Substitutions in a nanobody against an actinomycete AraC/XylS-type protein

The target is an HTH araC/xylS-type domain-containing protein from Actinomycetes, or possibly one domain of it: MLAAALHTSESTLFGRFKQATSMTPMQYLKRLRLGEARHRMVILGESAAQAARTVGYRSASHFSRDYRAVYGAPPATDATRSRTHLRQMAPALTDSGGDQPTSP

The starting binder is a nanobody (VHH) of 120 residues: QVQLQESGGGLVQPGGSLRLSCAASGFTIGSYDMYWVRQAPEKGLEWVSTILPFTDYAYYKDSVKGRFTVSRDNAKNTLYLQMNSLKPEDAAQYYCATFPGPGSGLPAYRGQGTQVTVSS

Predicted structure:
């Protein structure tokens, strides 16, 4: 009964949602979870393990696989690189073309 | 090639509103995490807002939550920051930025920025 109701509703929901977003509801939810996890690691400073648990992953390997499929790198690797990019966008004397003077 | 160009800054009184724009070229803005960051004179870069790819789901720094709204127009390939109820502490140079993953083929970028000044 629950599966049948979900199947019927899921089919209708998928059609309408995909037209509006170009994603199924499940793809959208996965993107939201992974996006929130990335935000937590890069902006809020959480570990990959903390972020994974918070967004509903019970398995670190499952999280890493899903994360890599979306972001192209393991979670911790991407978070470290992304935090570095945020730091390197901090003010320099001049910023033209992505190079920046070193400021001790 | 890849460029981000911010505009829409200016002088506004406390409590006023501005809408910043970030026009992107050389990549599809809706396919990447996009950020608004800001910098006041002699301060470090401060994160303001994030908008997720393929969605309108967004995150905000606590001090701007409820006052600022990030959005994008995929047809114009442009990111927006609607800023309402502006306060003196919001005065800063505002930048849009992206930090794509290593497999994306797109390096990290930010624009030149646009100045927001809030004076009583």
């Amino acid at each position: 009964m629950l599966a049948a109701a979900l199947h019927t509703s899921e089919s209708t929901l998928f059609g309408r949602f995909k037209q509006a977003t170009s994603m199924t509801p499940m793809q959208y939810l996965k993107r939201l979870r992974l996006g929130e996890a990335r935000h937590r690691m890069v902006i809020l400073g959480e570990s990959a393990a903390q972020a994974a648990r918070t967004v509903g992953y019970r398995s670190a390997s499952h999280f890493s696989r899903d994360y890599r499929a979306v972001y192209g790198a393991p979670p911790a690797t991407d978070a470290t690189r992304s935090r570095t990019h945020l730091r390197q966008m901090a003010p320099a004397l001049t910023d033209s073309g992505g190079d920046q003077p070193t400021s001790p | 090639q890849v460029q981000l160009q911010e505009s829409g800054g200016g002088l506004v009184q406390p409590g006023g509103s501005l809408r910043l724009s970030c026009a992107a070229s050389g990549f599809t803005i809706g396919s990447y995490d996009m950020y608004w960051v800001r910098q006041a004179p002699e301060k470090g870069l401060e994160w303001v807002s994030t908008i997720l790819p393929f969605t309108d789901y967004a995150y905000y720094k606590d001090s701007v939550k409820g006052r600022f709204t990030v959005s994008r127009d995929n047809a114009k390939n442009t990111l927006y920051l609607q800023m309402n109820s502006l306060k003196p502490e919001d005065a800063a140079q505002y930048y849009c930025a992206t930090f794509p993953g290593p497999g994306s083929g797109l390096p990290a970028y930010r624009g030149q920025g646009t100045q927001v000044t809030v004076s009583s």

The site is largely helical. The binder's CDR2 lies against target M23, Y28, L32, G35, E36 and H39, with framework W47 beside it on target H39 and I43. CDR1 reaches target Y71, while CDR3 meets target R38, A73, R81, H85, L86 and M89. Framework L45 and R110 also touch that methionine, which sits in a loop.

Every structure and every binding outcome described here is predicted by computation, and none is measured. Residues are numbered sequentially along each chain, without an antibody numbering scheme. Each candidate is made from the template, meaning the best design so far, and is compared with it.

If G to D at position 101 is introduced, the predicted verdict for binding is impairment. This CDR3 glycine only brushes target R38, Y71, D78 and R81, and the aspartate brushes V70 and Y71 in a shifted pose. The backbone hydrogen bond to target R38 passes from binder F99 to P100, while F99 gains contact with target V42 and S82. A negative charge near target D78 may be unwelcome, or the loop may need glycine's flexibility.

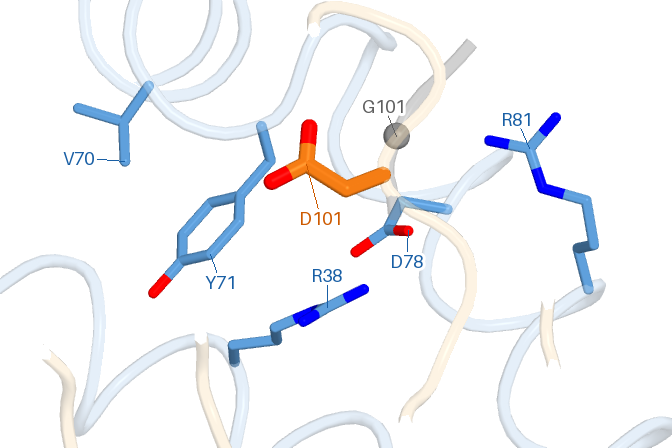
G to D at position 101, with the old residue in gray, the new one in orange and target R38, V70, Y71, D78 and R81 in blue. Only one of the repeated predictions is pictured each time, with dashes for its possible hydrogen bonds; a bond that most other predictions lack is treated as absent in the text.

If the binder is given T to V at position 55, it is expected to bind the target better. Both residues pack from CDR2 against target Y28 and L32, although the pose moves. Valine has nearly the shape of threonine, with a methyl replacing the hydroxyl, and probably suits this hydrophobic patch better. This candidate becomes the template.

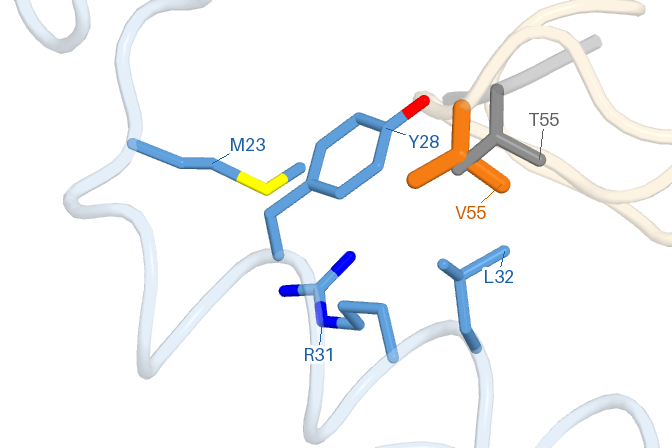
T to V at position 55, beside target M23, Y28, R31 and L32.

Following P to L at position 100, the modelled complex is less stable. The CDR3 proline only grazes target R38, and leucine finds no lasting contact. The binder shifts, and although its F99 gains target S82, it loses the hydrogen bonds from D33 to target Y71 and from the F99 backbone to target R38, along with the packing of P102 on target A73. Proline may help to position its neighbours, and it stays.

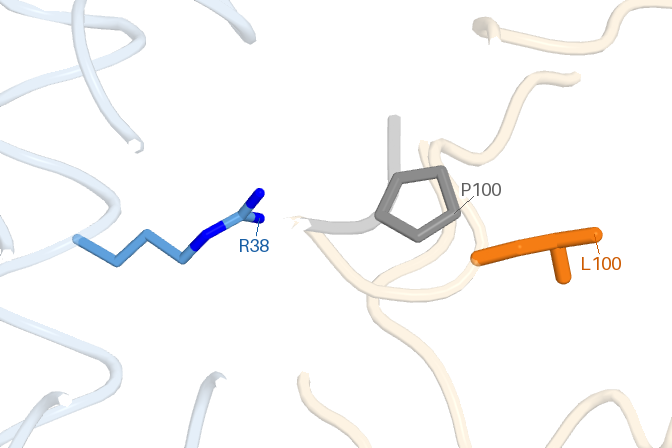
P to L at position 100, shown with target R38.

In the event of Y to P at position 57, predicted affinity decreases. Either residue rests on target L32 from CDR2. The pose changes, with binder Y35 reaching target I43 and the V55 backbone bonding to target Y28. These gains do not explain the decline, which may come from proline constraining the backbone or from the loss of the broad aromatic ring.

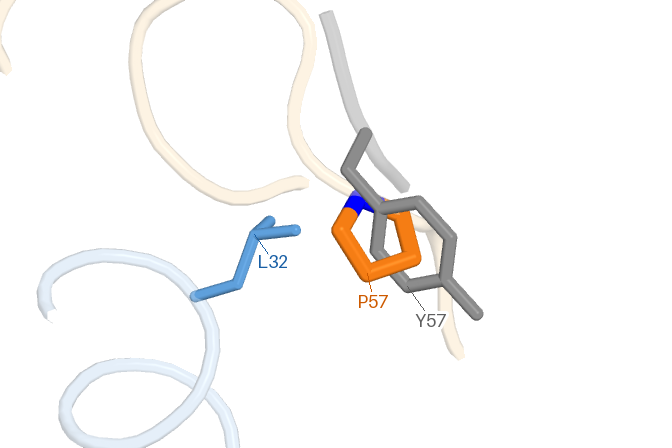
Y to P at position 57, next to target L32.

After D to S at position 33, the computed affinity is lower. In the current template this CDR1 aspartate packs against target R38 and Y71, forming a salt bridge with the first and a hydrogen bond with the second. Serine, shorter and uncharged, merely skims R38. The lost polar contacts probably outweigh the packing that binder V37 gains on target M89 as the pose moves.

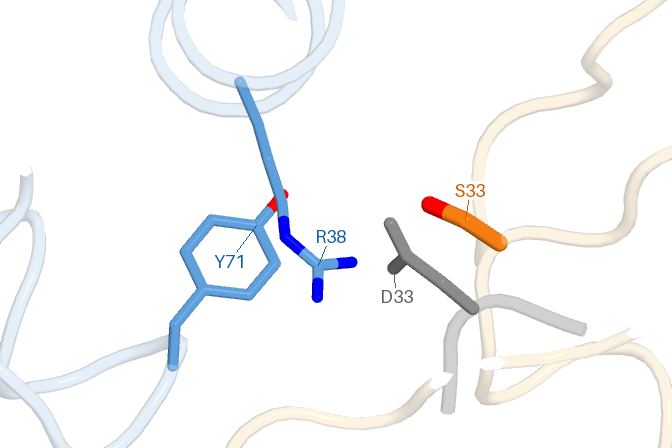
D to S at position 33, with target R38 and Y71.

The substitution F to L at position 54 is predicted neither to help nor to hurt binding. The CDR2 phenylalanine lies against target M23 and R31, whereas leucine keeps only M23. The ring's contact with R31 therefore seems to contribute little. The template retains F54.

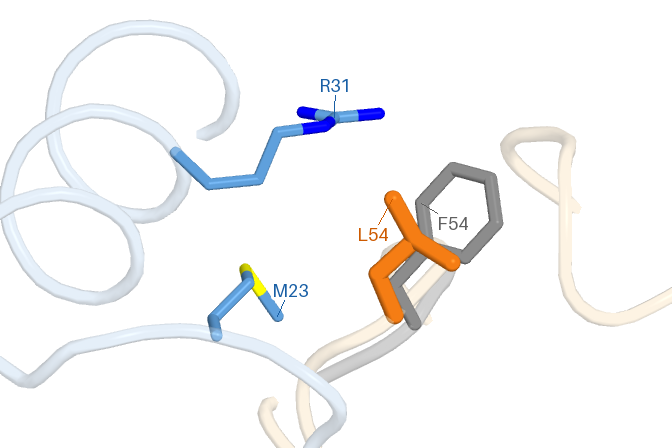
F to L at position 54, beside target M23 and R31.

If A to W at position 97 is introduced, the expected result is impaired binding. Alanine, at the base of CDR3, touches target M89, and tryptophan reaches L86 as well. The binder resettles, bringing its Y35 onto target I43 but taking F54 off target M23 and F99 off target M89. The bulky ring appears to win its contacts by displacing others.

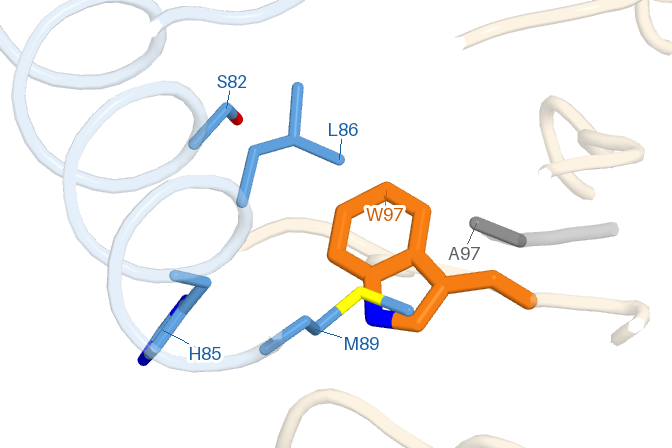
A to W at position 97, among target S82, H85, L86 and M89.

Given P to I at position 100, the binder is predicted to bind the target worse. Like leucine, isoleucine gives up proline's light touch on target R38 and finds no steady partner. The pose moves, and binder F99 again gains target S82 while losing its backbone bond to R38. Binder P102 also leaves target A73 and R81. Both aliphatic replacements seem to disturb CDR3 without making contacts of their own.

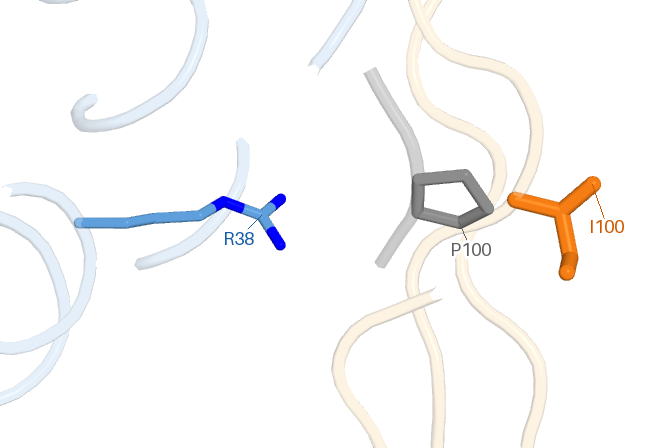
P to I at position 100, shown with target R38.

Following L to Y at position 52, the complex is predicted to be much less stable. The CDR2 leucine sits against target G35, where the absence of a side chain exposes the helix backbone. Tyrosine keeps that contact and adds a hydrogen bond to the G35 backbone. In the altered pose, binder F54, Y109 and R110 gain target T21, L93 and A90, respectively. The contacts do not account for so large a loss, though tyrosine may be too long to let the binder seat as before.

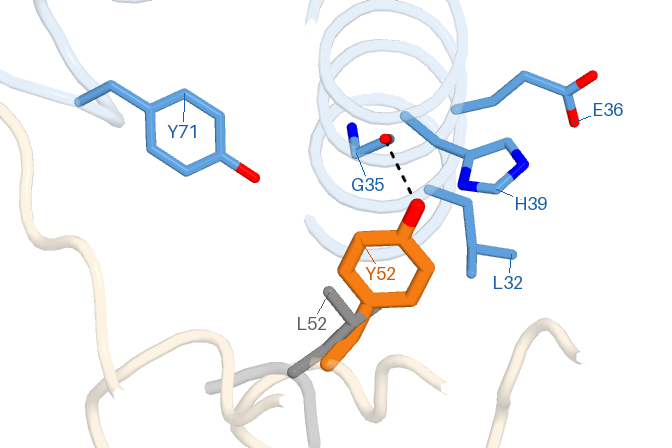
L to Y at position 52, with target L32, G35, E36, H39 and Y71.

In the event of L to V at position 52, affinity is expected to fall sharply. Valine touches target L32 in place of G35, the binder moves, and its D33 loses the hydrogen bond to target Y71. Since a larger and a smaller residue both fare badly, the likely inference is that leucine's size and shape closely match the space over G35.

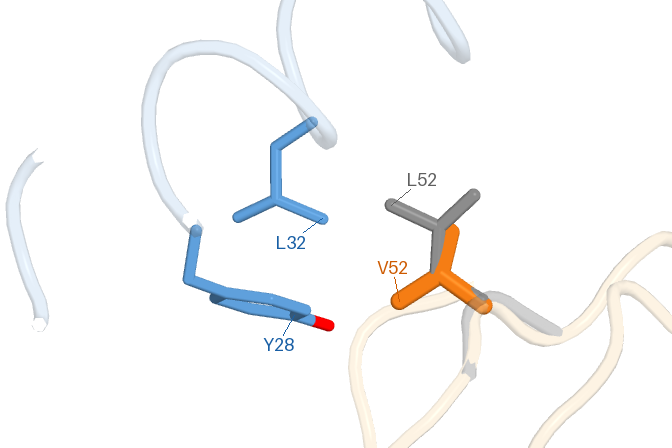
L to V at position 52, with target Y28 and L32 and the old binder laid onto the new pose.

After D to N at position 33, the modelled affinity is lower. Asparagine makes neither the salt bridge to target R38 nor the hydrogen bond to Y71, and only grazes G35 and Y71 in a shifted pose. Because it is about the size of aspartate, this result, together with the serine one, suggests that the negative charge is what matters here.

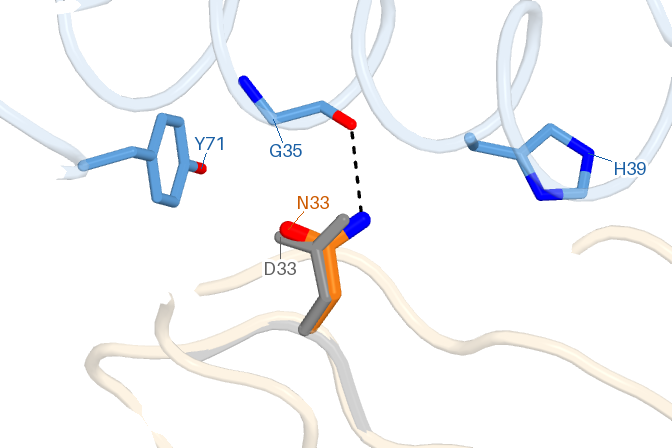
D to N at position 33, with target G35, H39 and Y71 and the old binder superimposed on the new pose.

When P to A at position 53 is evaluated, it helps predicted binding. Neither residue holds a steady contact with the target, so direct contacts do not explain the gain. The pose does shift, and removing proline's ring may let CDR2 settle more comfortably next to binder L52. This candidate becomes the template, carrying both A53 and V55.

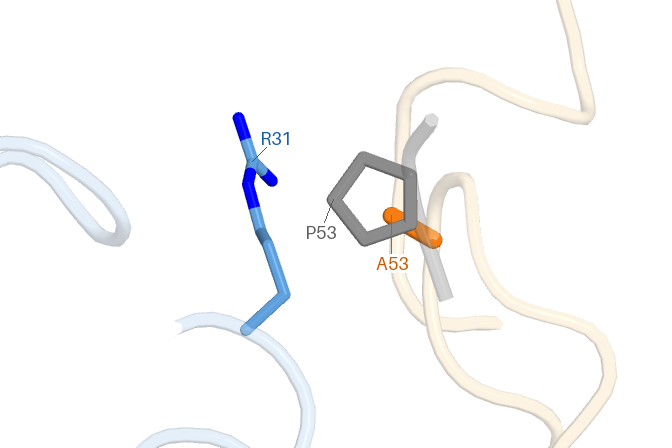
P to A at position 53, shown with target R31.

If P to S at position 102 is introduced, the computed verdict is essentially no change. The CDR3 proline packs against target A73 and R81, while serine instead hydrogen bonds to target D78 through both backbone and side chain. Elsewhere, the bonds from binder Y35 to target R38 and from binder Y59 to the target E36 backbone disappear. Gains and losses appear to cancel, and the template keeps P102.

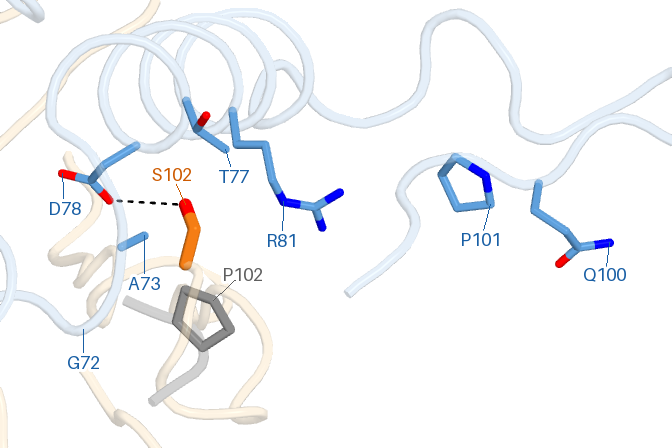
P to S at position 102, with target residues including G72, A73, T77, D78 and R81.

If the binder is given G to Y at position 101, it is expected to bind less well. Where glycine lightly touches target Y71 and D78, tyrosine packs against Y71 and G72, and binder D33 loses its hydrogen bond to Y71. Aspartate and tyrosine differ greatly in chemistry yet both do worse, which suggests that this position favors glycine's small size or backbone freedom.

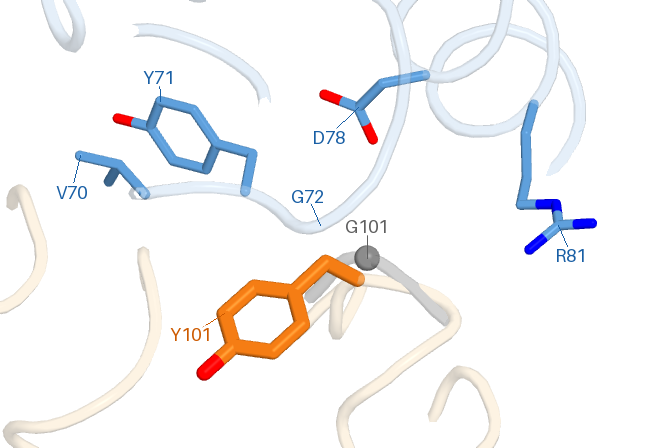
G to Y at position 101, among target V70, Y71, G72, D78 and R81.

Following A to S at position 108, the modelled complex is about equally stable. Serine preserves this CDR3 position's packing on target H85 and adds a hydrogen bond to it, while the binder P100 backbone gains one to target R81. Such bonds may do little more than replace those made with water. The substitution is not carried forward.

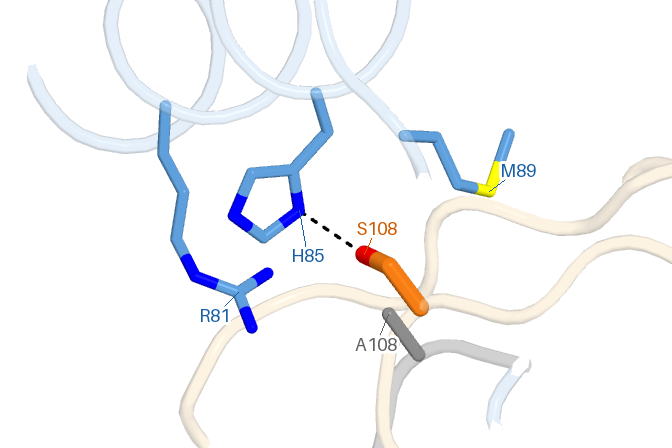
A to S at position 108, beside target R81, H85 and M89.

In the event of F to G at position 54, predicted affinity stays roughly where it is. Packing on target M23 and R31 dwindles to a faint touch on M23. However, target R31 now forms a salt bridge with binder D33, bonds to the A53 backbone and lies against V55, which may make up for the missing ring. F54 remains in the template, although it again looks dispensable.

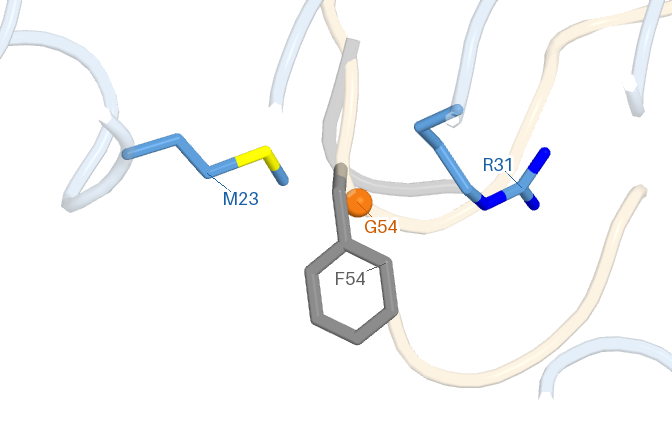
F to G at position 54, with target M23 and R31.

After P to E at position 100, the computed affinity is about the same. Proline has no steady target contact in this template, whereas glutamate packs against target R81, hydrogen bonds to H85 and bonds through its backbone to R38. In exchange, binder Y35 and the F99 backbone lose their bonds to target R38, and P102 leaves target A73. Unlike leucine and isoleucine on the earlier template, glutamate seems to repay the disturbance with contacts of its own. The template is unchanged.

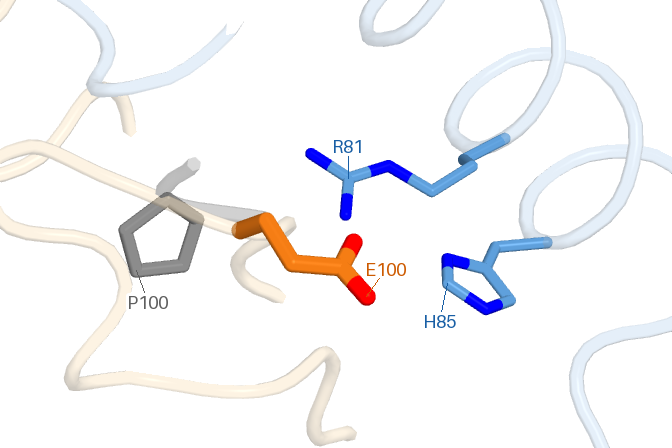
P to E at position 100, next to target R81 and H85.

The best design overall combines T to V at position 55 with P to A at position 53, and it is predicted to bind far better than the starting nanobody, with a confidently modelled interface. Its sequence is: QVQLQESGGGLVQPGGSLRLSCAASGFTIGSYDMYWVRQAPEKGLEWVSTILAFVDYAYYKDSVKGRFTVSRDNAKNTLYLQMNSLKPEDAAQYYCATFPGPGSGLPAYRGQGTQVTVSS

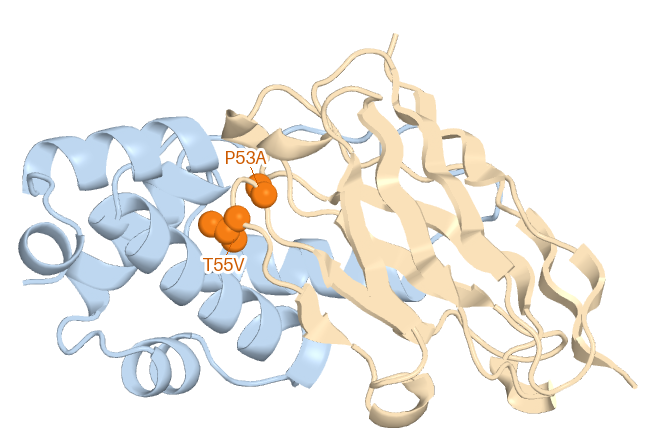
The whole final complex, with the target in pale blue, the binder in pale orange and the changed side chains, A53 and V55, as orange spheres.

For this target, the predictions favor a closely fitted, hydrophobic CDR2. That means leucine at binder position 52 over target G35, valine over threonine at 55 against target Y28 and L32, and tyrosine over proline at 57. Alanine is preferred to proline at 53, probably for the shape of the loop. In CDR1 they favor the negative charge of D33, paired with target R38 and hydrogen bonded to Y71, and in CDR3 they favor glycine at 101 and alanine over tryptophan at 97.

Much of the remaining modelled interface rests on positions that no candidate changes, so their preferences are untested. Binder F99 packs against target H85, L86 and M89, and its backbone joins binder Y35 in bonding to target R38. Binder W47 and Y59 cover target E36, H39 and I43 between them, the G103 backbone pairs with that of target G72, and L45 and R110 meet the target loop at M89.

Binder positions 54, 102 and 108 accept the substitutions tried without a predicted gain, as does 100 with glutamate. The predictions argue most strongly against tyrosine or valine at 52, and also against removing the charge at 33, adding bulk at 97 or 101, or placing leucine or isoleucine at 100. They favor preserving the fit around target G35, R38 and Y71 over simply adding hydrogen bonds or larger side chains.